# A minibinder against a GIY-YIG nuclease family protein

A leucine on one of the target's helices offered a hydrophobic perch for the binder's third helix. The target was a GIY-YIG nuclease family protein, and the binder a 92-residue minibinder with three helices. All structures and outcomes here were computed rather than measured, with each effect judged by comparing predicted interfaces.

Target sequence: MGTIVTWPGASGTSYRTELFPIGTQFNAVSGVYILCASTSPDRWTALYVGETQSLYDRLNANPGAHDGIVCASGCGATHIAVMRADGDALRLLVETDLRHSLNPPCNKQSVPAKTIADILG

Starting binder: DLNFLAGKKTPSEKEKDEMMEFFFEVFERSYNYAMREFKNDKKIRRKARRIYRKFRRLKRRYRKSKSKKEKKKLRKRFNKLGKQLAPIVRLI

Predicted starting complex, target first:
């Protein structure tokens, strides 16, 4: 059983996540994950927010190929907070909401998936 | 609440419904967030409102449904609505 950490979204939603040490082997389930570090036993700082169709593939099979994970490790990440989120659109909404609220240092490259013209079309 | 460490499991119908209710809340709050942030952009607000009206109808149908097959179709449609809302939120 892991520690529960709750993260605020910019929308006002509170996201309950379960916290695991880096190196924990995950199931191949879809989810949102937060690479984080502790400044005290009950304080966690988000270093990278990501989403994946498979936690196992992203976090266990080849984490070194992912720039955000490499960045967060270099910034001192020790733990991963995870939540389930089935459906690719929902994962993107949650990930965006958390990024906008937490502003993690390793999420600095943000390229919109669509332009305003695409949205209005 | 969620089991990340056990072997692969298919969520129960009850678990799927609980997840959907949470995701309805995420969608609702994401819509409200977009409407607050784009209060001066009539075209974006009009688009978001059309998406939200479809979402409200979908949520009502999901909550009334007793059909596993219909619920599966509605979950897929919900994902499509999410794909329409997500780019708007990302522009904030």
């Amino acid at each position: 059983m892991g520690t529960i950490v709750t993260w605020p979204g910019a929308s006002g939603t509170s996201y309950r996540t379960e916290l695991f040490p880096i190196g924990t082997q995950f199931n191949a389930v879809s989810g949102v994950y937060i690479l984080c570090a502790s400044t005290s036993p009950d304080r966690w700082t988000a270093l990278y927010v990501g989403e994946t169709q498979s936690l196992y593939d992203r976090l266990n099979a080849n984490p070194g190929a992912h720039d955000g994970i490499v960045c967060a490790s270099g910034c001192g990440a020790t733990h991963i907070a995870v939540m389930r989120a089935d459906g690719d659109a929902l994962r993107l909404l949650v990930e965006t909401d958390l990024r906008h609220s937490l502003n993690p240092p390793c999420n600095k490259q943000s390229v919109p998936a669509k332009t305003i013209a695409d949205i209005l079309g | 609440d969620l089991n990340f460490l056990a072997g692969k499991k298919t969520p129960s119908e009850k678990e799927k419904d609980e997840m959907m209710e949470f995701f309805f809340e995420v969608f609702e709050r994401s819509y409200n967030y977009a409407m607050r942030e784009f209060k001066n952009d009539k075209k974006i607000r009009r688009k978001a409102r059309r998406i939200y009206r479809k979402f409200r109808r979908l949520k009502r149908r999901y909550r009334k449904s007793k059909s596993k097959k219909e619920k599966k179709k509605l979950r897929k449609r919900f994902n499509k609505l999410g794909k329409q809302l997500a780019p708007i939120v990302r522009l904030i």

That leucine was target Leu93, and binder Leu85, Ala86 and Val89 gathered around it. Binder helix 1 ran past target Leu90, Met83 and Tyr15 toward the loop at Ser11, while Phe4 in the binder's N-terminal loop lay against target Phe20, Leu55 and Val82. Each trial mutated the parent sequence, meaning the best design up to that point.

## Helices 1 and 3 around target Leu93

Trial 1 introduced R29H/V89Y, and the predicted effect was strongly negative. Binder His29 kept target Ser11 and hydrogen-bonded to Thr13, but gave up Gly12. Where valine had touched only target Leu93, binder Tyr89 also reached Thr96, Asp97 and His100. Meanwhile binder Tyr33 lost its hydrogen bond to target His100, so the new ring may have disturbed its neighbours.

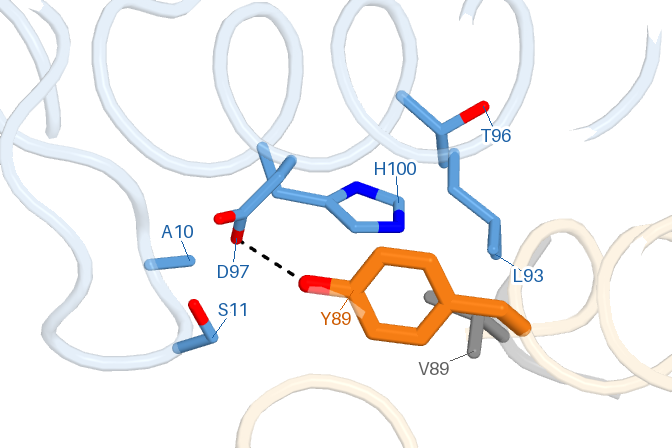
V89Y beside target Leu93, Thr96, Asp97 and His100, with the old side chain gray, the new one orange and target residues blue. In every panel, a dashed line is a polar contact in that particular model; the text counts only contacts that most of the models share.

With F22H/S30E in trial 2, the modelled interface deteriorated severely, and the binder could no longer be placed reliably. Binder Phe22 had rested on target Thr13, Tyr15 and Met83, while Ser30 had grazed target Ser11 and Leu93. A polar ring on a largely hydrophobic patch or a new charge beside the leucine could each have been costly.

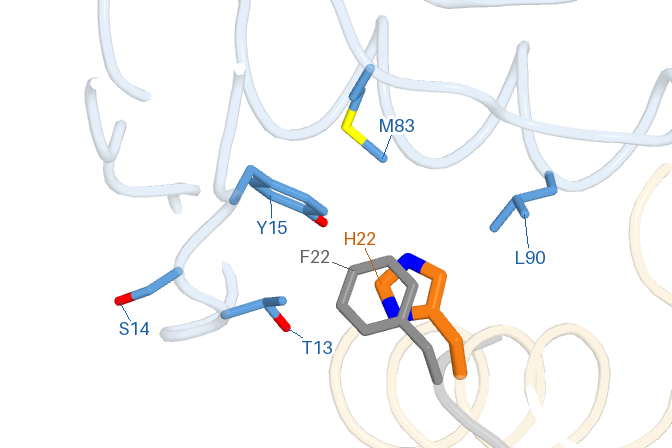
F22H with target Thr13, Tyr15, Met83 and Leu90.

Trial 3, R36I/I88R, also had a large negative predicted effect and gave no dependable pose. Binder Arg36 had only brushed target Ala10 and Ser11, whereas Ile88 had lain against target Ile119. I suspected the charge placed in that hydrophobic contact, though the mutations were not tested separately.

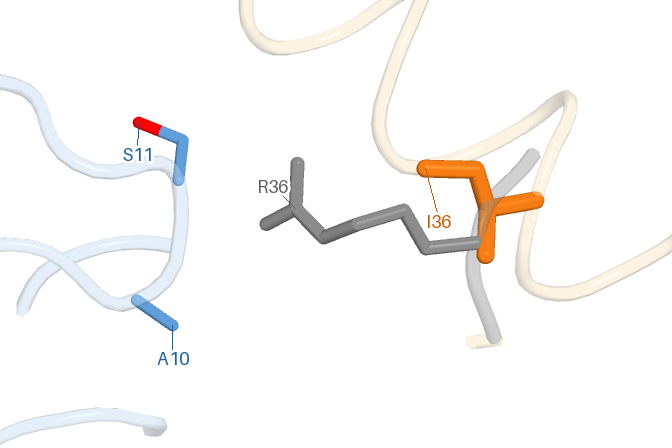
R36I near target Ala10 and Ser11.

V89H/R90G followed in trial 4, and the modelled interface deteriorated so far that the binder's position became uncertain. Binder Val89 had contacted target Leu93, and Arg90 had leaned on target Thr96. Glycine offers no side chain and tends to loosen helices, which may have compounded the loss of the hydrophobic valine.

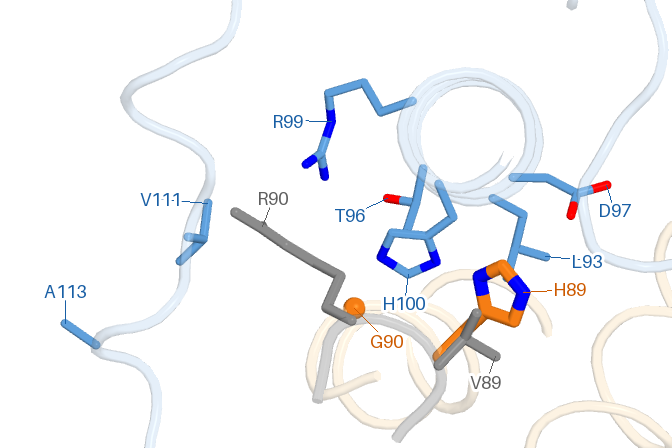
V89H/R90G with target Leu93, Thr96, Asp97, Arg99 and His100.

## The N-terminal loop and the surface around target Arg84

In trial 5, P11M/R36Q left the modelled interface about as good as before, and neither mutation was kept. Binder Met11 reached target Arg84, where proline had made no steady contact, and Gln36 made none. Binder Phe23 gained target Val94, but Phe4 lost target Leu55, Val82 and its backbone hydrogen bond to Asn27. The gains and losses may have cancelled.

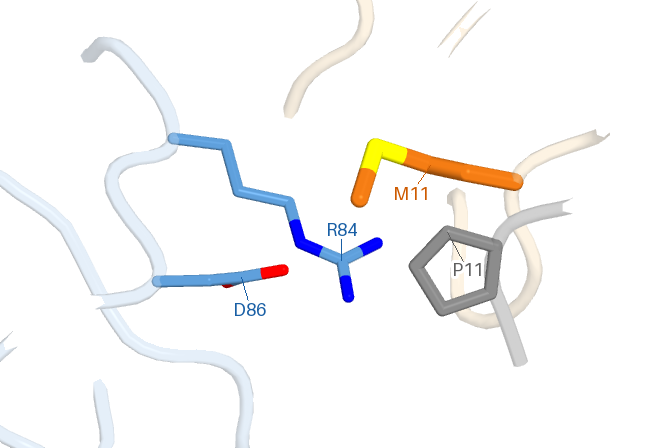
P11M beside target Arg84 and Asp86.

The predicted effect of M19K/G82Y, in trial 6, was strongly negative. Binder Lys19 replaced packing on target Asp86 with a salt bridge, but sat near the like charge of target Arg84. Binder Tyr82 pressed on target Ala89, Leu90 and Leu93, where glycine had scarcely touched. Its bulk may have shifted helix 3, since binder Asn79 lost its hydrogen bond to the target's Ala89 backbone and binder Lys83 its salt bridge to target Asp88.

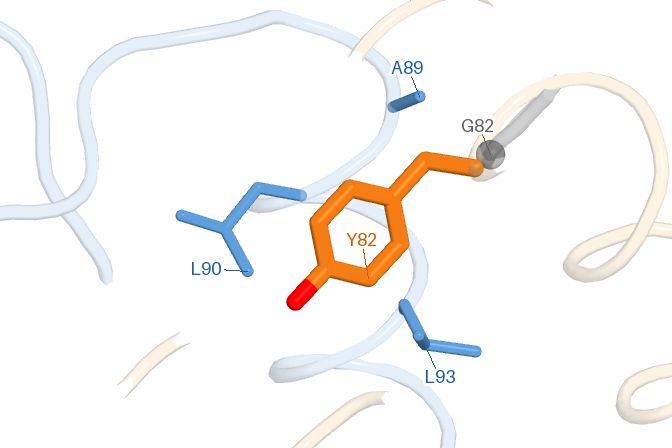
G82Y against target Ala89, Leu90 and Leu93.

Trial 7 combined F4L/V89M, and the modelled interface deteriorated sharply. Binder Leu4 retained target Phe20, Val82 and Arg84 but not Leu55 or Met83, as though too small for the site. Binder Met89 touched only target Leu93, as valine had, and binder Tyr33 again lost its hydrogen bond to target His100.

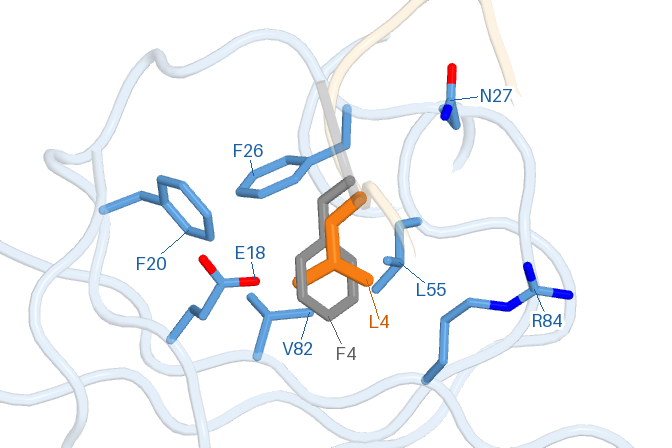
F4L among target Phe20, Asn27, Leu55, Val82 and Arg84.

For F4L/I92S in trial 8, the predicted effect was again strongly negative. Binder Leu4 shed the same contacts, while position 92 skimmed target His100 both before and after. New hydrogen bonds from binder Asn3 and Arg29 did not compensate. Together these trials suggested that the phenylalanine ring mattered, although F4L was never tried alone.

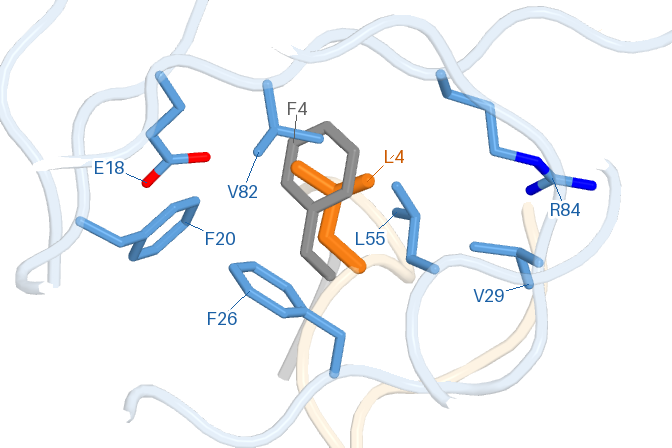
F4L with target Phe20, Phe26, Val29, Leu55 and Val82.

## Helix 1 beside the target's Ser11 loop

Trial 9 made R29T/S30D, and the modelled interface deteriorated greatly, leaving no trustworthy pose. Binder Arg29 had stretched along target Ser11, Gly12 and Thr13. Threonine is a weaker helix former, and an acid at binder position 30 might be repelled by nearby target Asp97, which would also fit trial 2.

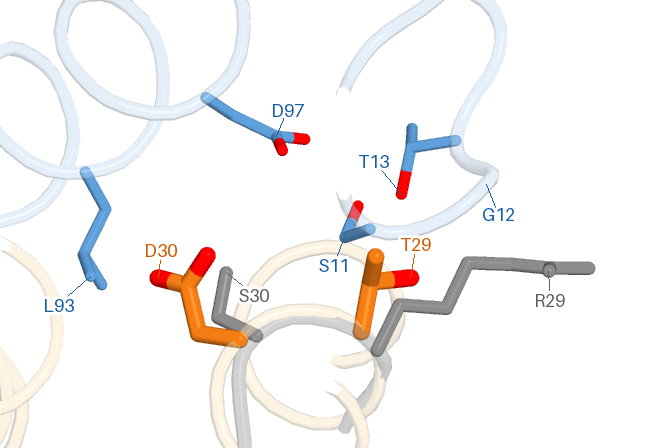
R29T/S30D laid onto the earlier design's pose, with target Ser11, Thr13, Leu93 and Asp97.

Trial 10 made R29A/S30N, and the modelled interface improved, so both mutations entered the parent sequence. Binder Ala29 kept only target Ser11, while Asn30 settled against target Leu93, which serine had hardly reached. Alanine favors a helix, and asparagine adds reach without charge. Either or both could have supplied the gain.

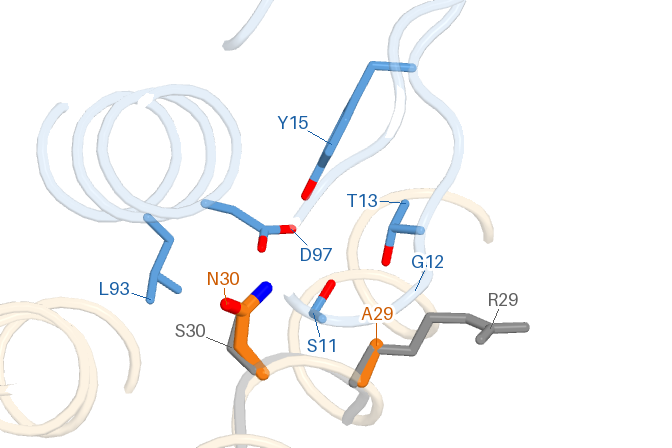
R29A/S30N with target Ser11, Thr13, Tyr15, Leu93 and Asp97.

N30G/Y33K, in trial 11, had a strongly negative predicted effect, and the binder's placement was unresolved. The pair removed binder Asn30's contact with target Leu93, along with the tyrosine that had covered target Ala10 and Ser11 and hydrogen-bonded to His100. A glycine within helix 1 may have added to the damage.

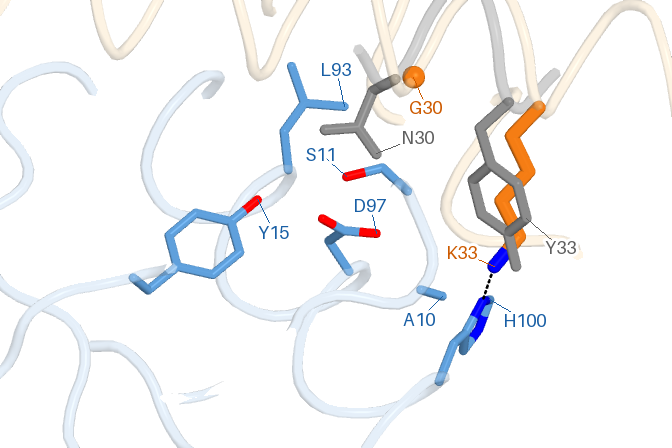
N30G/Y33K near target Ala10, Ser11, Leu93 and His100.

## Helix 3 along the target helix

In trial 12, L2Y/V89F made the modelled interface deteriorate steeply. Binder Tyr2 lay on target Arg84 just as leucine had, while Phe89 spread from target Leu93 onto Thr96 and Asp97. Binder Ala29, Tyr33 and Lys43 lost their respective links to target Ser11, His100 and Leu120. As in trial 1, a ring at position 89 came with local gains and losses elsewhere.

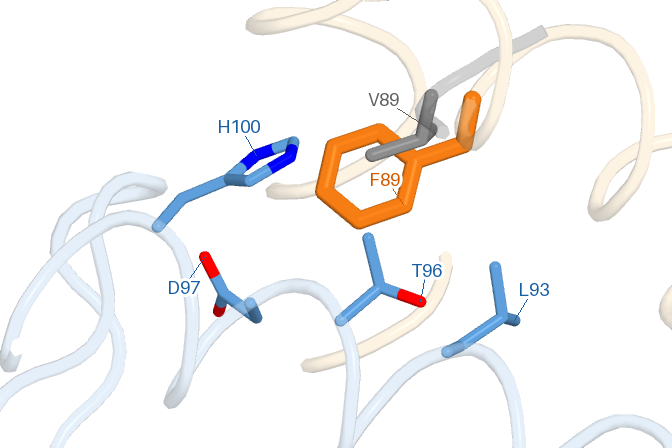
V89F beside target Leu93, Thr96, Asp97 and His100.

Trial 13 tested R90L alone, and its predicted effect was large and negative. Binder Arg90 had touched target Pro112 and sat near target Arg99, so removing its charge might have seemed helpful. The leucine did contact target Thr96, but binder Ile88 and Leu91 both left target Ile119, and binder Leu2 left target Arg84. The long, polar arginine apparently helped seat this end of helix 3.

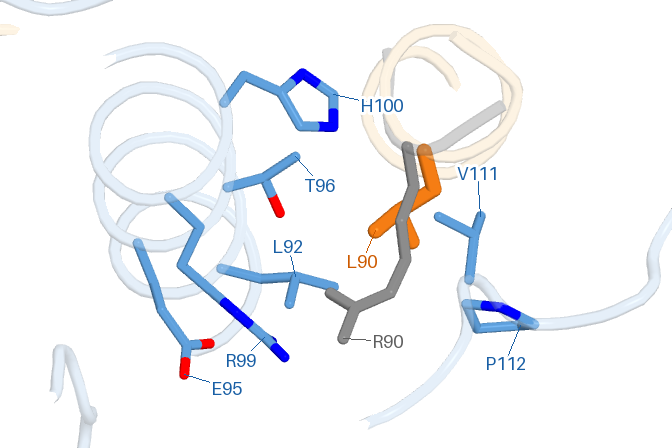
R90L with target Glu95, Thr96, Arg99 and Pro112.

With V89N in trial 14, the modelled interface deteriorated. Binder Asn89 made only glancing contact with target Leu93, where valine had been properly seated, and binder Leu2, Phe4 and Ala29 also lost contacts. This isolated change suggested that a polar amide was a poor substitute for a compact hydrophobic group.

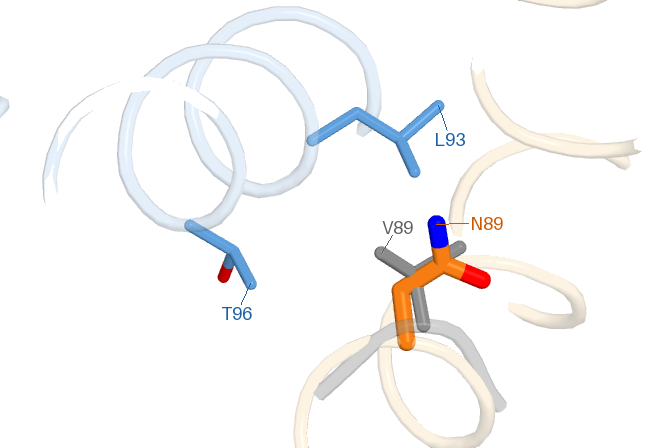
V89N next to target Leu93 and Thr96.

With A86V in trial 15, the predicted effect was positive, and the mutation joined the parent sequence. Binder Ala86 had by then only skirted target Ala89 and Leu93, whereas valine engaged both and Leu92 as well. It probably filled a small hydrophobic gap between the helices. Binder Arg90 also gained a salt bridge to target Glu95.

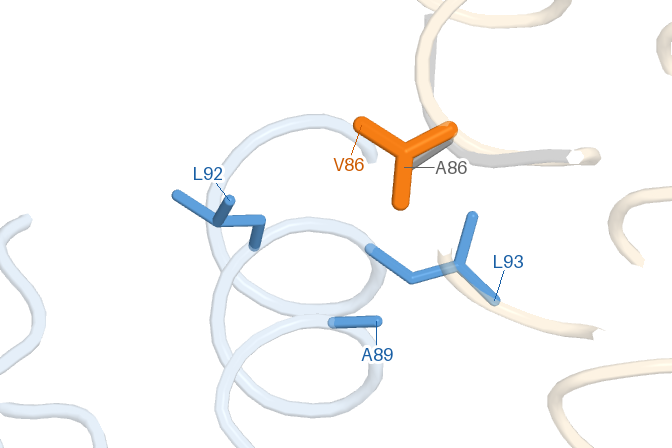
A86V against target Ala89, Leu92 and Leu93.

## The patch at target Leu90 and Leu93, and its margins

Trial 16, F23V/A29K, had an essentially neutral predicted effect and was not carried forward. Binder Val23 kept target Leu90 but lost Met83 and Ala85, and binder Lys29 touched target Thr13 instead of Ser11. Binder Phe22 picked up target Met83 and Leu90, perhaps covering for the missing ring.

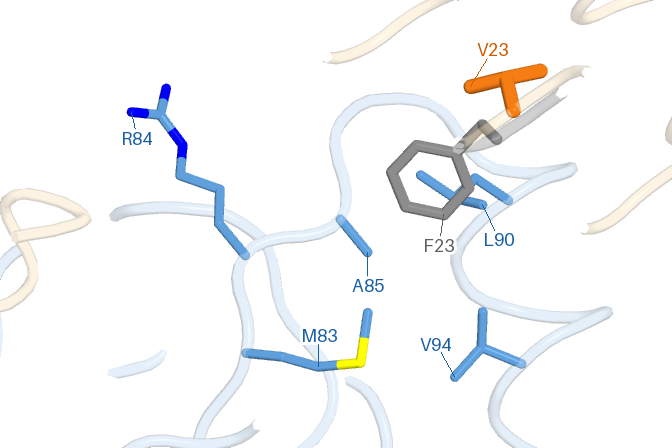
F23V with target Met83, Ala85, Leu90 and Val94.

After K8R/L85K in trial 17, the modelled interface deteriorated drastically, and no reliable arrangement emerged. Binder Lys8 had only brushed target Asn27, and arginine preserved its charge. The likelier cause was binder position 85, where a charged lysine replaced a leucine that had rested on target Leu93.

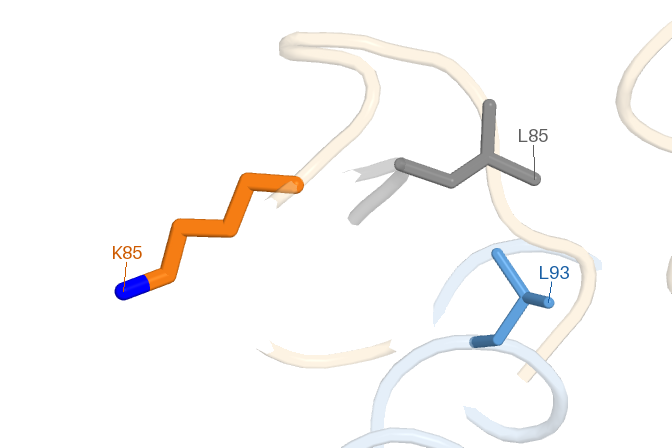
L85K laid onto the earlier design's pose, beside target Leu93.

The predicted effect of D1F/V89H, in trial 18, was negative. Binder Phe1 found target Arg16, whereas aspartate had just grazed target Met1, and binder His89 extended beyond target Leu93 to Thr96 and Asp97. However, binder Asn3 lost a backbone hydrogen bond to target Asn27, and binder Ala29 and Asn30 came off target Ser11 and Leu93. This echoed the other rings tried at position 89.

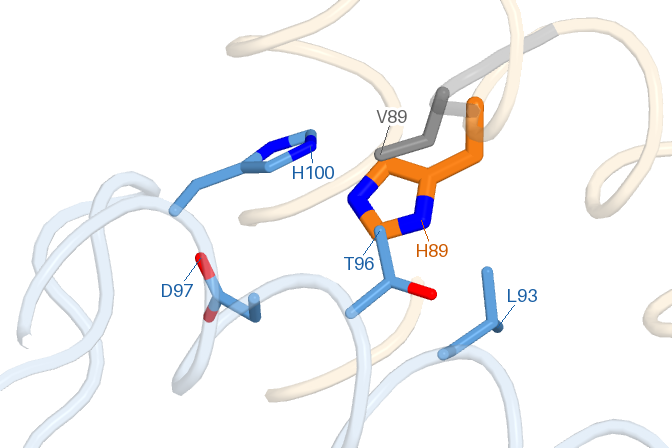
V89H with target Leu93, Thr96, Asp97 and His100.

Trial 19 brought G7A/N79D, and the modelled interface improved, so both were kept. Binder Ala7, like glycine, hardly met target Asn27. Binder Asp79 preserved the hydrogen bonds to the backbone of target Asp88 and Ala89, but lost the one to Asp88's side chain and put a like charge near it. Those target residues begin a helix, where free backbone NH groups suit a carboxylate, which may have outweighed the repulsion. Elsewhere, binder Phe4 and Met19 gained contacts while Phe22, Phe23 and Val26 lost some, so the contacts did not single out a cause.

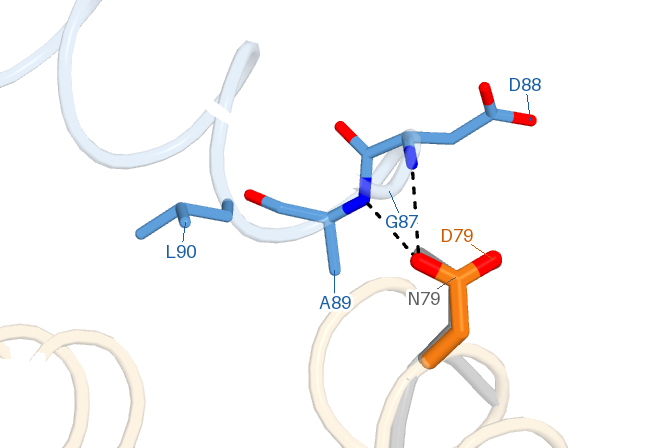
N79D, with the old binder laid onto the new pose, beside target Gly87, Asp88, Ala89 and Leu90.

## The whole interface

The best design carried G7A/R29A/S30N/N79D/A86V. Its interface was predicted with confidence and was greatly improved over the start.

Final binder: DLNFLAAKKTPSEKEKDEMMEFFFEVFEANYNYAMREFKNDKKIRRKARRIYRKFRRLKRRYRKSKSKKEKKKLRKRFDKLGKQLVPIVRLI

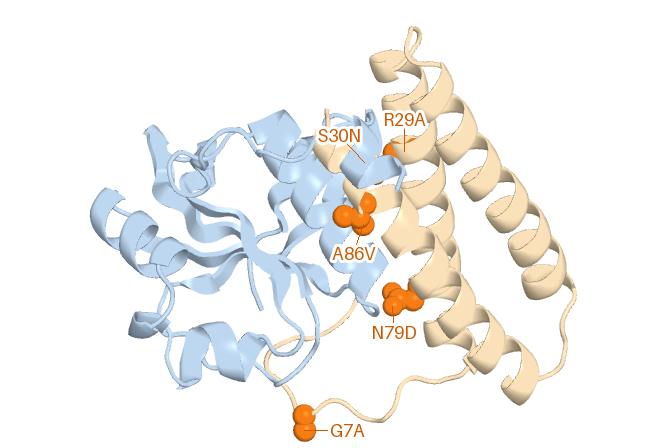
The whole final complex, with the target pale blue, the binder pale orange and side chains that differ from the start as orange spheres.

The predictions favored closely fitted hydrophobic side chains around target Leu93, namely binder Leu85, Val86 and Val89. Every variant that replaced Val89 fared worse, though only asparagine was tested alone. Helix 3 did best with Arg90 facing target Glu95 and Thr96, Pro87 and Leu91 on target Ile119, Lys83 paired with target Asp88, and a hydrogen-bond acceptor at binder position 79 capping the target helix.

Elsewhere, the favored designs kept aromatic rings at binder positions 4, 22 and 33, hydrophobic residues at 19, 23 and 26 against target Leu90, and alanine with neutral asparagine at binder positions 29 and 30. The things to avoid in the binder, inferred mostly from paired mutations, were acids at 30, positive charges at 19, 33, 85 or 88, bulky rings at 82 or 89, and glycine in place of helical contact residues. Extra contacts tended to bring no predicted benefit when established ones were lost in exchange.